The starting design is an antibody Fv set against an antibiotic biosynthesis monooxygenase from Planctomycetota.

Target sequence: MIHVLAQIIVKPGQKEKVLEEFLKIVDQVRAEPGCLEYGAAVEIPSGIPVQPPVRENVIHVIEKWESLEALQQHLQAAPLQTFLQQAGPSIEQIVASVLQPVGPSVY

Starting design: VH: EVQLVQSGAEVKKPGASVKVSCKASGYTFTKYLMHWVRQAPGQGLEWIGGIAPQDGITIYRRKFQGRVTMTADTSTSTVYMELSSLRSEDTAVYYCARLDLISGAYWGQGTLVTVSS VL: DVQVTQSPSSLSASVGDRVTITCRSSQSIKELYGMYPFSWYLHKPGKAPQLLIYEASKRASGVPDRFSGSGSGTDFTLTISSLQPEDFATYYCMQSQGAPITFGQGTKVEIK

Predicted starting complex, target first:
Amino acid sequence: MIHVLAQIIVKPGQKEKVLEEFLKIVDQVRAEPGCLEYGAAVEIPSGIPVQPPVRENVIHVIEKWESLEALQQHLQAAPLQTFLQQAGPSIEQIVASVLQPVGPSVY
Amino acid sequence: EVQLVQSGAEVKKPGASVKVSCKASGYTFTKYLMHWVRQAPGQGLEWIGGIAPQDGITIYRRKFQGRVTMTADTSTSTVYMELSSLRSEDTAVYYCARLDLISGAYWGQGTLVTVSS
Amino acid sequence: DVQVTQSPSSLSASVGDRVTITCRSSQSIKELYGMYPFSWYLHKPGKAPQLLIYEASKRASGVPDRFSGSGSGTDFTLTISSLQPEDFATYYCMQSQGAPITFGQGTKVEIK
Repeated sequence: MIHVLAQIIVKPGQKEKVLEEFLKIVDQVRAEPGCLEYGAAVEIPSGIPVQPPVRENVIHVIEKWESLEALQQHLQAAPLQTFLQQAGPSIEQIVASVLQPVGPSVY
Repeated sequence: EVQLVQSGAEVKKPGASVKVSCKASGYTFTKYLMHWVRQAPGQGLEWIGGIAPQDGITIYRRKFQGRVTMTADTSTSTVYMELSSLRSEDTAVYYCARLDLISGAYWGQGTLVTVSS
Repeated sequence: DVQVTQSPSSLSASVGDRVTITCRSSQSIKELYGMYPFSWYLHKPGKAPQLLIYEASKRASGVPDRFSGSGSGTDFTLTISSLQPEDFATYYCMQSQGAPITFGQGTKVEIK
């Protein structure tokens, strides 16, 4: 199992457009082989002291995949490609961390 | 192996419509976006648009918006591109293509569309 | 829209020559989701385009080692280290960072 933490950095004024395009493909991605979790989130002010200032131009994508192969197939698949084609002009950058979970044990 | 097989050449008059088919085999049809690209005589390659076959979401190049319609039939693994209000400058070879960003590209054999009086 | 300007528009060369083709994009081409959306194609009359290079520098399956790609940002290069008889064709660069996908205008490589 692998985790992915992605940040979509949008161009000024483009966040709602990008969210709209993302939400159109979420159900299809969740149905892809090996997808365990897939969804968008935005930053909110929490009052928690360790939280940096909220970034209005960032959309987080939180993902869990059964394997690196499942993630690689997802990157080629029509749902993500549709999103990139539609929303790409409104996006400044997408960065991602591909993460191996570390402990705990499973019962 | 991935194969994209297109319908045959067409001759049309200005103002008519043309519908080109592209039958896919050798992969899961609904998993990948399908693109259409054309090449007019003496010109370069020009992207027209694309379709996600599972739910029919389309993306068209602005200059074709309003004249092009792309559809997919998942039961036959076939994509269609219809171009209406044809002009002589629409004379071209039309290709369907699967343009993977990571692993490769697969092209149909092309369909010559001739628009002449 | 991202425009891609390809140079030269044509060239004449002999078998064994080193050939260099360049593309310049009107905007910096950036990675999207870890993928670098810039490619090179070979196209011969009567045949479908053939992918040579993807992600700016990676050879497609079955493409000979004499083809190499390089570049980032706005400037990209295709190099053929030793031209072969089958390499006389028109070459296109392509950016696919988002719709519309755009191609360079092509470079026709002809035998001298």

Numbering is sequential along each chain. Binder residues are marked heavy or light, and unmarked residues are the target's. The heavy chain lies along a largely helical stretch from Gln73 to Gln86, with heavy Asp55 reaching over to Gln28. Light Ala99 hydrogen-bonds to Gln85, while light Tyr33 rests against Leu75, Leu80 and Ile94.

All structures and binding changes here are computed, not measured, and reflect how a model judges each variant's interface. Each candidate makes one replacement in the template, the best design so far.

Heavy Ile102, in CDR-H3, lies against Leu75 and Gln76. What does an aromatic ring do here, in heavy I102F?

Result: The replacement is predicted to stabilize the complex, and this candidate becomes the template. Phenylalanine keeps the Leu75 contact but leaves Gln76, and heavy Lys31 loses its hydrogen bond to Gln73. The contacts alone do not explain the gain, though a broad ring may cover the leucine better.

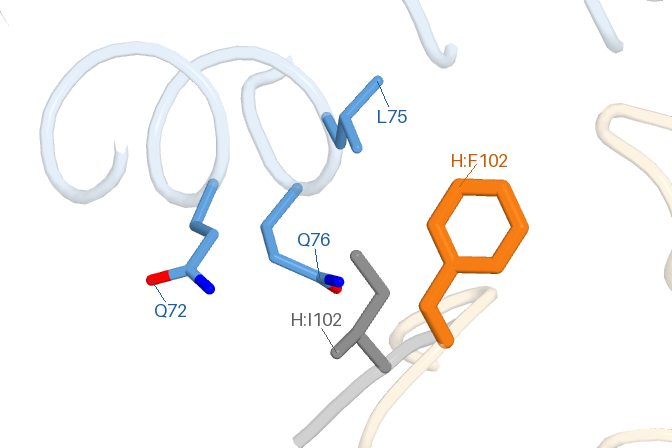
Heavy I102F beside Gln72, Leu75 and Gln76, with the old side chain gray, the new one orange and target residues blue. Only one of the repeated predictions is pictured each time, with dashes for its possible hydrogen bonds; some don't hold up in repeat predictions, and the text doesn't count them.

Heavy Ile59, in CDR-H2, leans on Gln85 and Gln86. How do these polar neighbours take to a carboxylate, in heavy I59D?

Result: The model predicts a less stable complex, so isoleucine stays. Aspartate hydrogen-bonds to Gln86, but the packing goes, as do a bond from heavy Ser103 to Gln76 and one from light Ala99 to Gln85. The new bond probably cannot repay those losses and the cost of partly burying a charge.

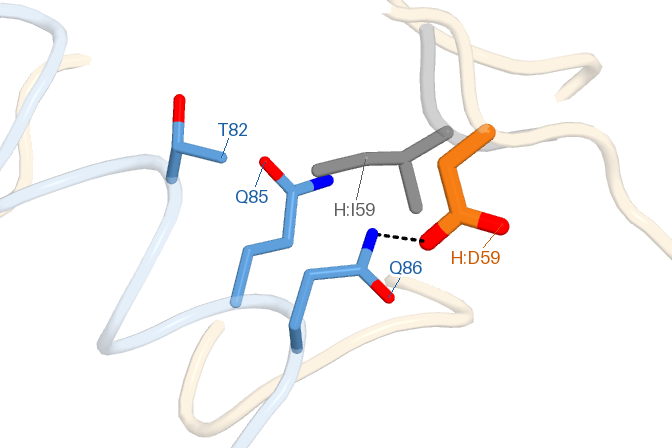
Heavy I59D with Thr82, Gln85 and Gln86.

In the template, heavy Tyr32 of CDR-H1 hydrogen-bonds to Gln73 and rests on Gln76. What happens when heavy Y32F removes its hydroxyl?

Result: Predicted stability is about the same, and the template keeps tyrosine. The ring still meets Gln76, while the bond to Gln73 is gone. That bond seems to be worth little, perhaps because water can serve as a partner instead.

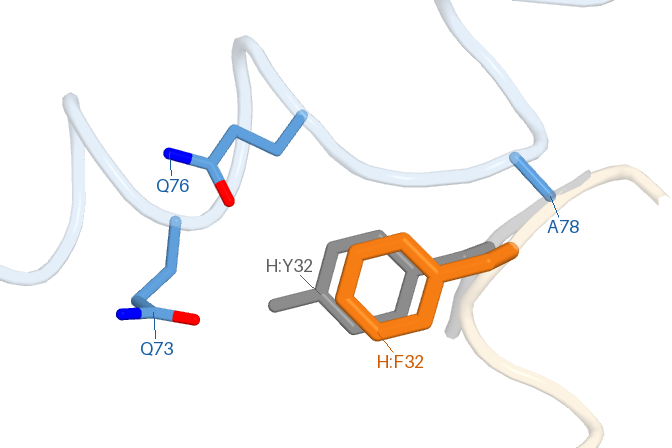
Heavy Y32F near Gln73, Gln76 and Ala78.

Light Leu32, in CDR-L1, touches Ile94 on a target strand. How does the larger side chain of light L32Y fare?

Result: Tyrosine is predicted to stabilize the complex and is carried forward. It spans Ile94 and the helical Leu84, and neighbouring light Glu31 gains a backbone-to-backbone hydrogen bond with Ile94. The ring plausibly fills a hydrophobic space between helix and strand, settling the loop against the strand's edge.

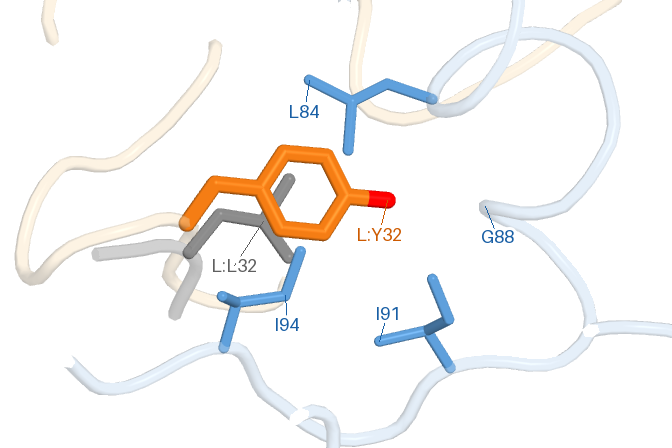
Light L32Y among Leu84, Gly88, Ile91 and Ile94.

Light Ala99, in CDR-L3, sits against Gln85 and hydrogen-bonds to it through the backbone. What comes of adding a hydroxyl with light A99S?

Result: The prediction hardly moves, and alanine remains. Serine loses the packing contact but preserves the hydrogen bonds, which suggests that the main chain does most of the work here.

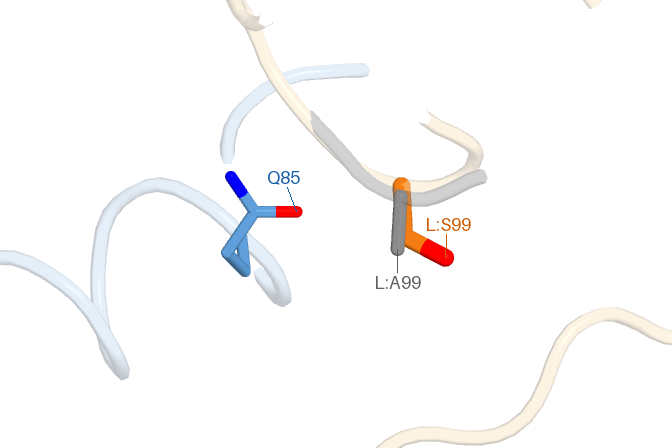
Light A99S next to Gln85.

Heavy Phe102 rests on Leu75. What follows when heavy F102H puts a smaller, polar ring in its place?

Result: This candidate is predicted to destabilize the complex sharply and is set aside. Histidine contacts Gln76 instead of Leu75. Light Tyr33 picks up Ala6, but light Glu31 loses its backbone bond with Ile94. A ring alone is apparently insufficient, and the site seems to prefer a large, nonpolar one.

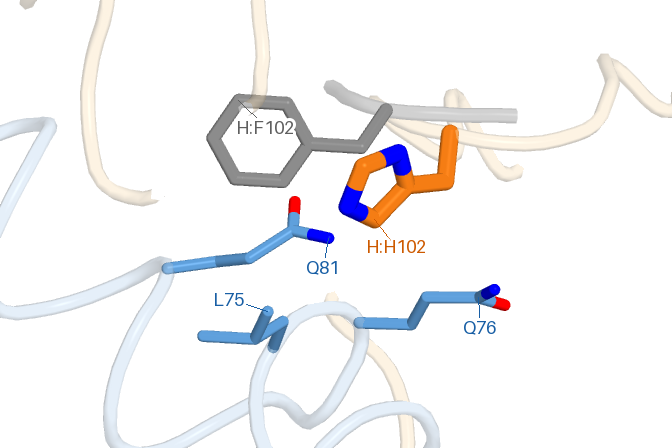
Heavy F102H with Leu75, Gln76 and Gln81.

Light Gly98, in CDR-L3, only grazes Leu84, Gln85 and Pro89. What does a hydrophobic side chain bring, in light G98L?

Result: Strong destabilization is predicted, so glycine is retained. The model cannot place this binder reliably, leaving no new contacts to interpret. Leucine may crowd the helix, or the loop may need a backbone shape that only glycine adopts easily.

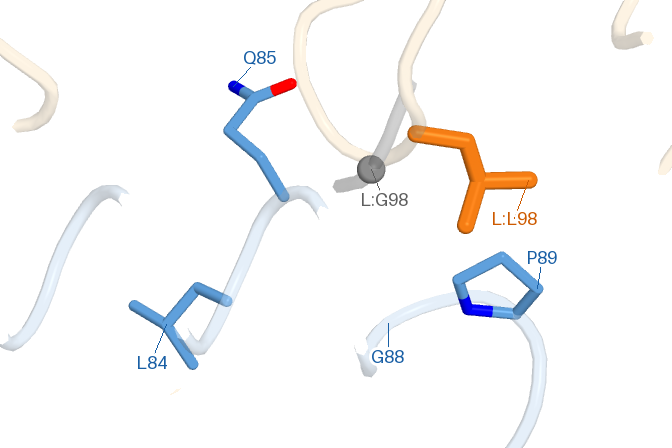
Light G98L, shown with Leu84, Gln85, Gly88 and Pro89.

Light Tyr32 bridges Leu84 and Ile94. How does the flexible, nonpolar chain of light Y32M compare?

Result: Methionine is predicted to destabilize the complex and is not adopted. It touches Ile91 and Ile94 but not Leu84. Heavy Phe102 gains contact with Gln76, while the bond between light Glu31 and Ile94 disappears. Leucine also lacked that bond and the Leu84 contact, so tyrosine's rigid ring probably supports both.

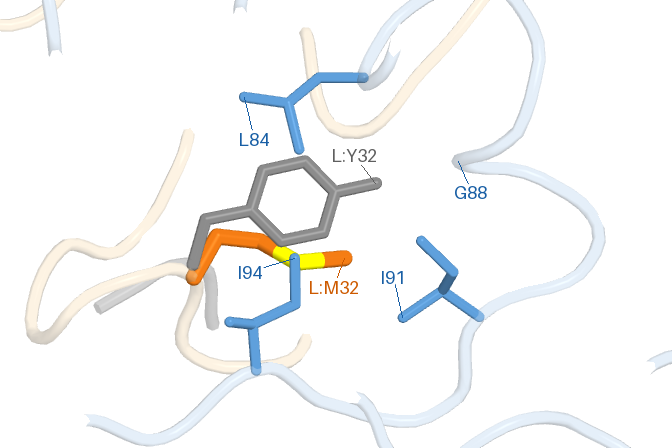
Light Y32M amid Leu84, Gly88, Ile91 and Ile94.

Heavy F102I exchanges the ring on Leu75 for the original isoleucine. How does that play out with light Tyr32 now present?

Result: The modelled complex is greatly destabilized, and phenylalanine stays. Isoleucine now touches only Gln76, and both light Glu31 and light Tyr33 lose backbone bonds with Ile94. This suggests that the heavy-chain ring also helps seat the light-chain loop on the strand.

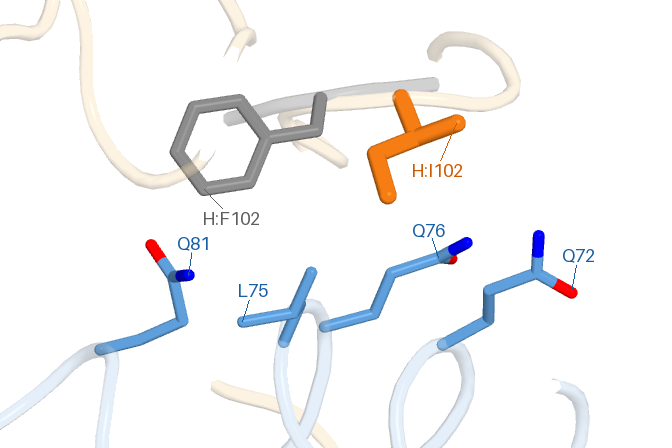
Heavy F102I alongside Gln72, Leu75, Gln76 and Gln81.

Light Ala99 holds Gln85 through backbone bonds and close packing. What is the effect of a long polar side chain, in light A99Q?

Result: The replacement is predicted to be roughly neutral, leaving the template as it is. Glutamine keeps the backbone bonds and trades the packing for a hydrogen bond to Gln86, while heavy Leu101 gains contact with Leu84. As with serine, the side chain seems to matter little while the backbone stays engaged.

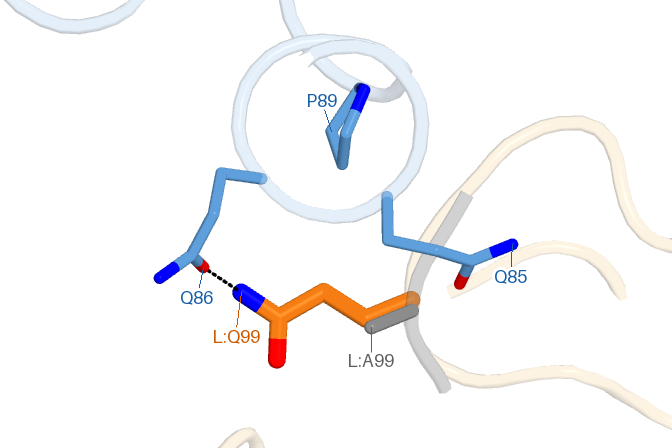
Light A99Q near Gln85, Gln86 and Pro89.

Heavy Leu33, in CDR-H1, nestles against Ala78 and Gln81. What happens when heavy L33Y enlarges it?

Result: Predicted stability falls, so leucine is kept. Tyrosine reaches Gln81, Thr82 and Gln85, heavy Ile57 meets Thr82, and heavy Leu101 meets Leu84. However, the Ala78 contact goes, light Tyr33 leaves Leu80, and light Ile101 leaves Gln85. The added bulk may shift the helix, gaining heavy-chain contacts at the light chain's expense.

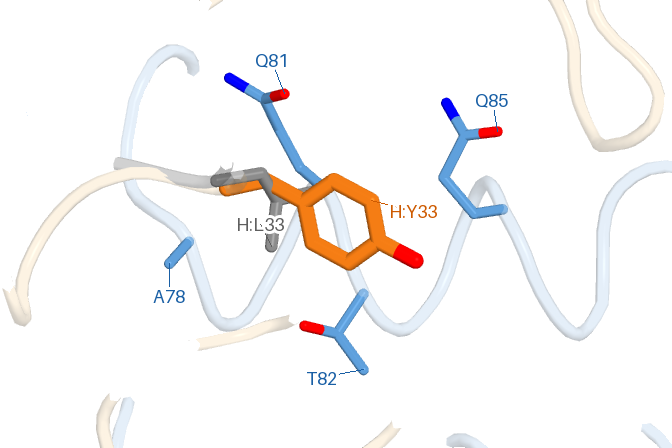
Heavy L33Y with Ala78, Gln81, Thr82 and Gln85.

Light Ser96, in CDR-L3, makes only faint contact with Gln85. What does the extra methyl group of light S96T do?

Result: Threonine is predicted to destabilize the complex and is dropped. Its backbone hydrogen-bonds to Gln85, and heavy Leu101 gains contact with Leu84, so the contacts do not account for the loss. A branched side chain might fit poorly within the loop.

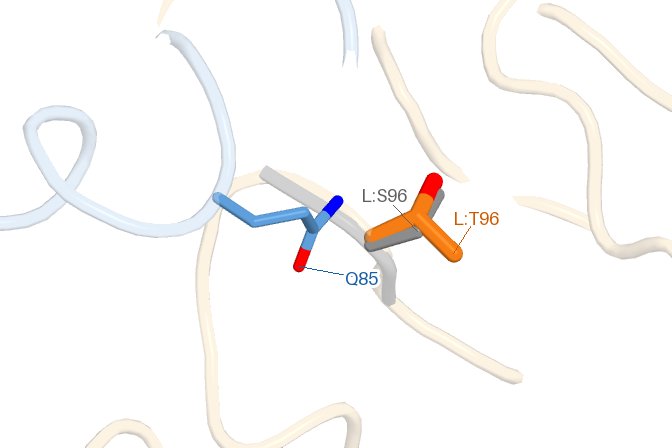
Light S96T beside Gln85.

Heavy Asp55, in CDR-H2, hydrogen-bonds to Gln28. How does a longer, uncharged amide behave, in heavy D55Q?

Result: A large loss of stability is predicted, and aspartate remains. Glutamine lies against Gln28 without forming the hydrogen bond. The short carboxylate probably offers an acceptor at the needed distance, which simple contact cannot replace.

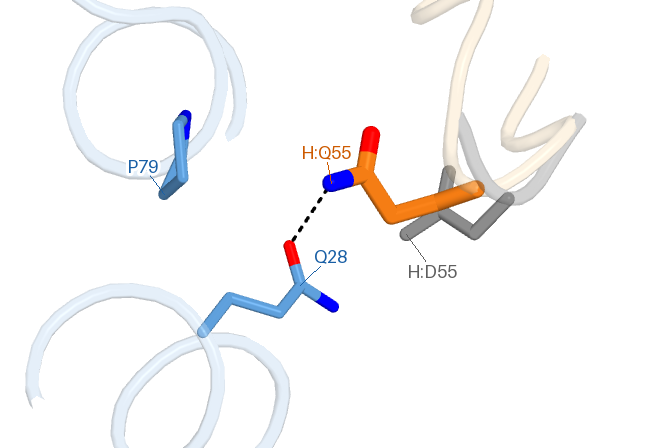
Heavy D55Q with Gln28 and Pro79.

Light Tyr36, in CDR-L1, has no lasting contact with the target. What follows from removing its ring with light Y36S?

Result: The computed stability is essentially unchanged, and the template stands. Serine does not engage the target either, although heavy Leu33 gains contact with Thr82. This position appears to lie outside the working interface.

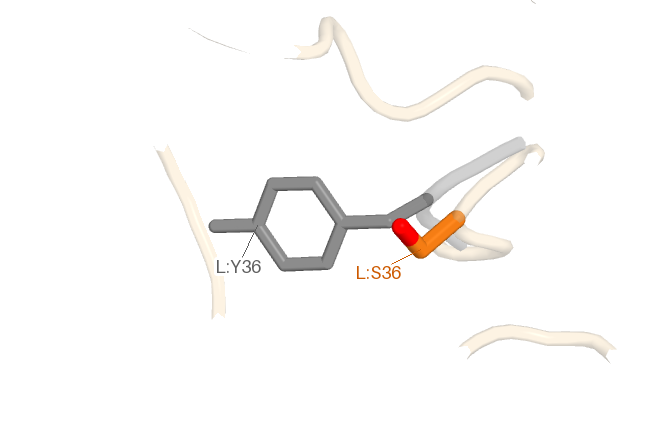
Light Y36S, with no target residue close enough to be drawn.

Heavy Phe102 covers Leu75, right beside the polar Gln76. How does a small hydrogen-bonding residue do there, in heavy F102S?

Result: The candidate is predicted to destabilize the complex and goes no further. Serine and the backbone of heavy Leu101 both bond to Gln76, but the Leu75 contact is lost and light Ile101 parts from Gln85. Polar bonds seem a poor exchange for the ring's hydrophobic cover.

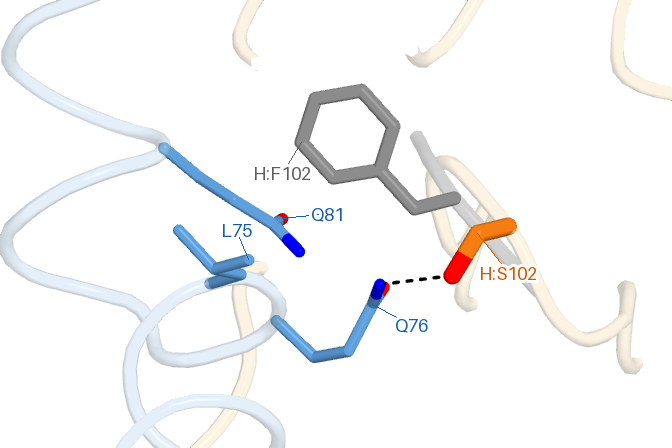
Heavy F102S near Leu75, Gln76 and Gln81.

Heavy Thr30, in CDR-H1, just brushes Ala78. What does a much larger residue change, in heavy T30Y?

Result: The complex is predicted to be about as stable as before, so threonine stays. Tyrosine likewise only skims Ala78, and its ring probably points into solvent at the rim of the interface.

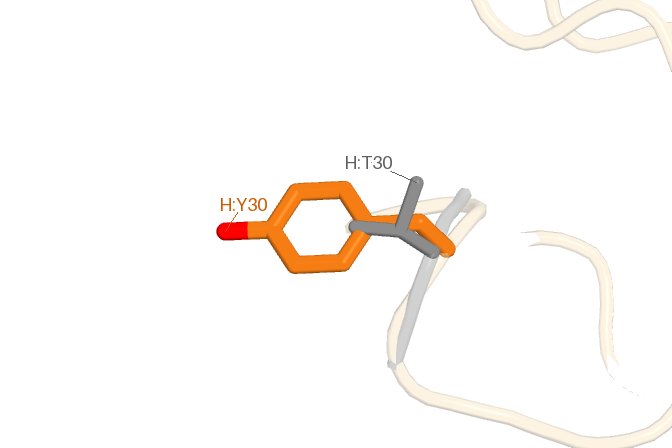
Heavy T30Y, without any target residue near enough to show.

Heavy Ile57, in CDR-H2, makes only glancing contact with Thr82 and Gln86 in the template. How does the smaller, more polar residue of heavy I57T fare?

Result: Threonine is predicted to stabilize the complex and joins the template. It touches the same residues just as lightly, so the contacts offer no explanation. A hydroxyl may simply suit this polar edge better than a poorly buried hydrocarbon.

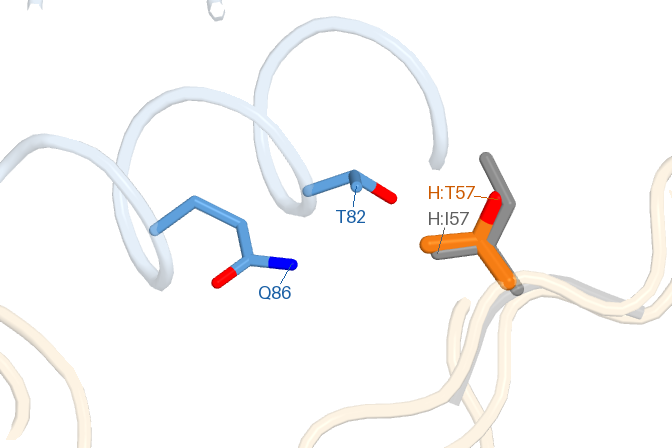
Heavy I57T next to Thr82 and Gln86.

In this template, heavy Phe102 lies against both Leu75 and Leu84. What happens when heavy F102G removes the side chain?

Result: Glycine is predicted to destabilize the complex, so the ring is kept. The position loses steady contact with the target, and light Ile101 leaves Gln85. Hydrogen bonds appear from the heavy Leu101 backbone to Gln76, from light Gln27 to Lys11, and from light Tyr32 to the Gly88 backbone, but they apparently cannot make up for the missing hydrophobic packing.

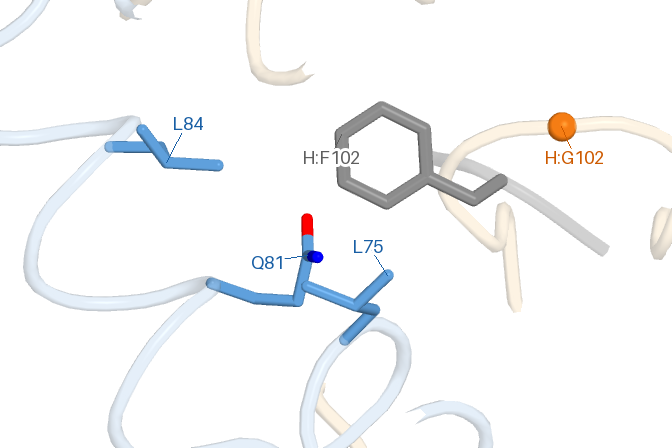
Heavy F102G with Leu75, Gln81 and Leu84.

The best design of the series carries heavy I102F + light L32Y + heavy I57T. It is predicted to form a much more stable complex than the starting design, with moderate confidence in the modelled interface.

Final design: VH: EVQLVQSGAEVKKPGASVKVSCKASGYTFTKYLMHWVRQAPGQGLEWIGGIAPQDGTTIYRRKFQGRVTMTADTSTSTVYMELSSLRSEDTAVYYCARLDLFSGAYWGQGTLVTVSS VL: DVQVTQSPSSLSASVGDRVTITCRSSQSIKEYYGMYPFSWYLHKPGKAPQLLIYEASKRASGVPDRFSGSGSGTDFTLTISSLQPEDFATYYCMQSQGAPITFGQGTKVEIK

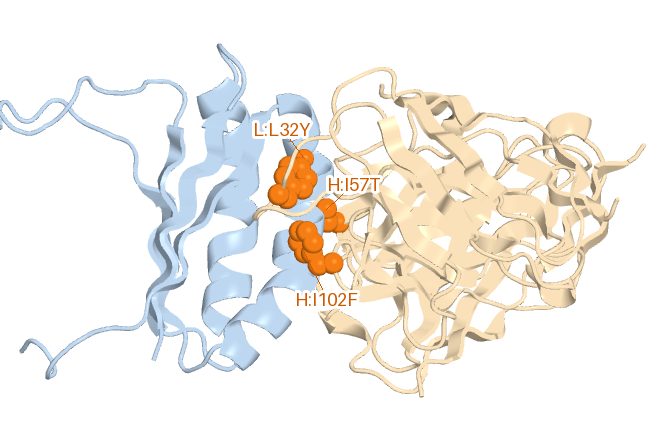
The whole final complex, with the target pale blue, the binder pale orange and the side chains that differ from the start as orange spheres.

Against this target, the predictions favor aromatic cover of the hydrophobic patch where helix meets strand. That means phenylalanine at heavy 102 on Leu75 and Leu84, and tyrosine at light 32 on Leu84 and Ile94. Light Tyr33, which was never varied, extends this cover, and it and light Glu31 pair their backbones with Ile94.

Around the patch, they favor aspartate at heavy 55 to bond with Gln28, aliphatic residues at heavy 33 and heavy 59 against the helix, and threonine over isoleucine at heavy 57. Near Gln85, they prefer to keep light Ser96 and light Gly98 small. Light 99 works mainly through its backbone and, like heavy 30, heavy 32 and light 36, tolerates the replacements tried.

The predictions weigh most heavily against histidine or isoleucine at heavy 102, leucine at light 98 and glutamine at heavy 55. They also disfavor extra bulk at heavy 33, a flexible chain in place of the ring at light 32, and giving up the packing at heavy 59 or heavy 102 for new hydrogen bonds.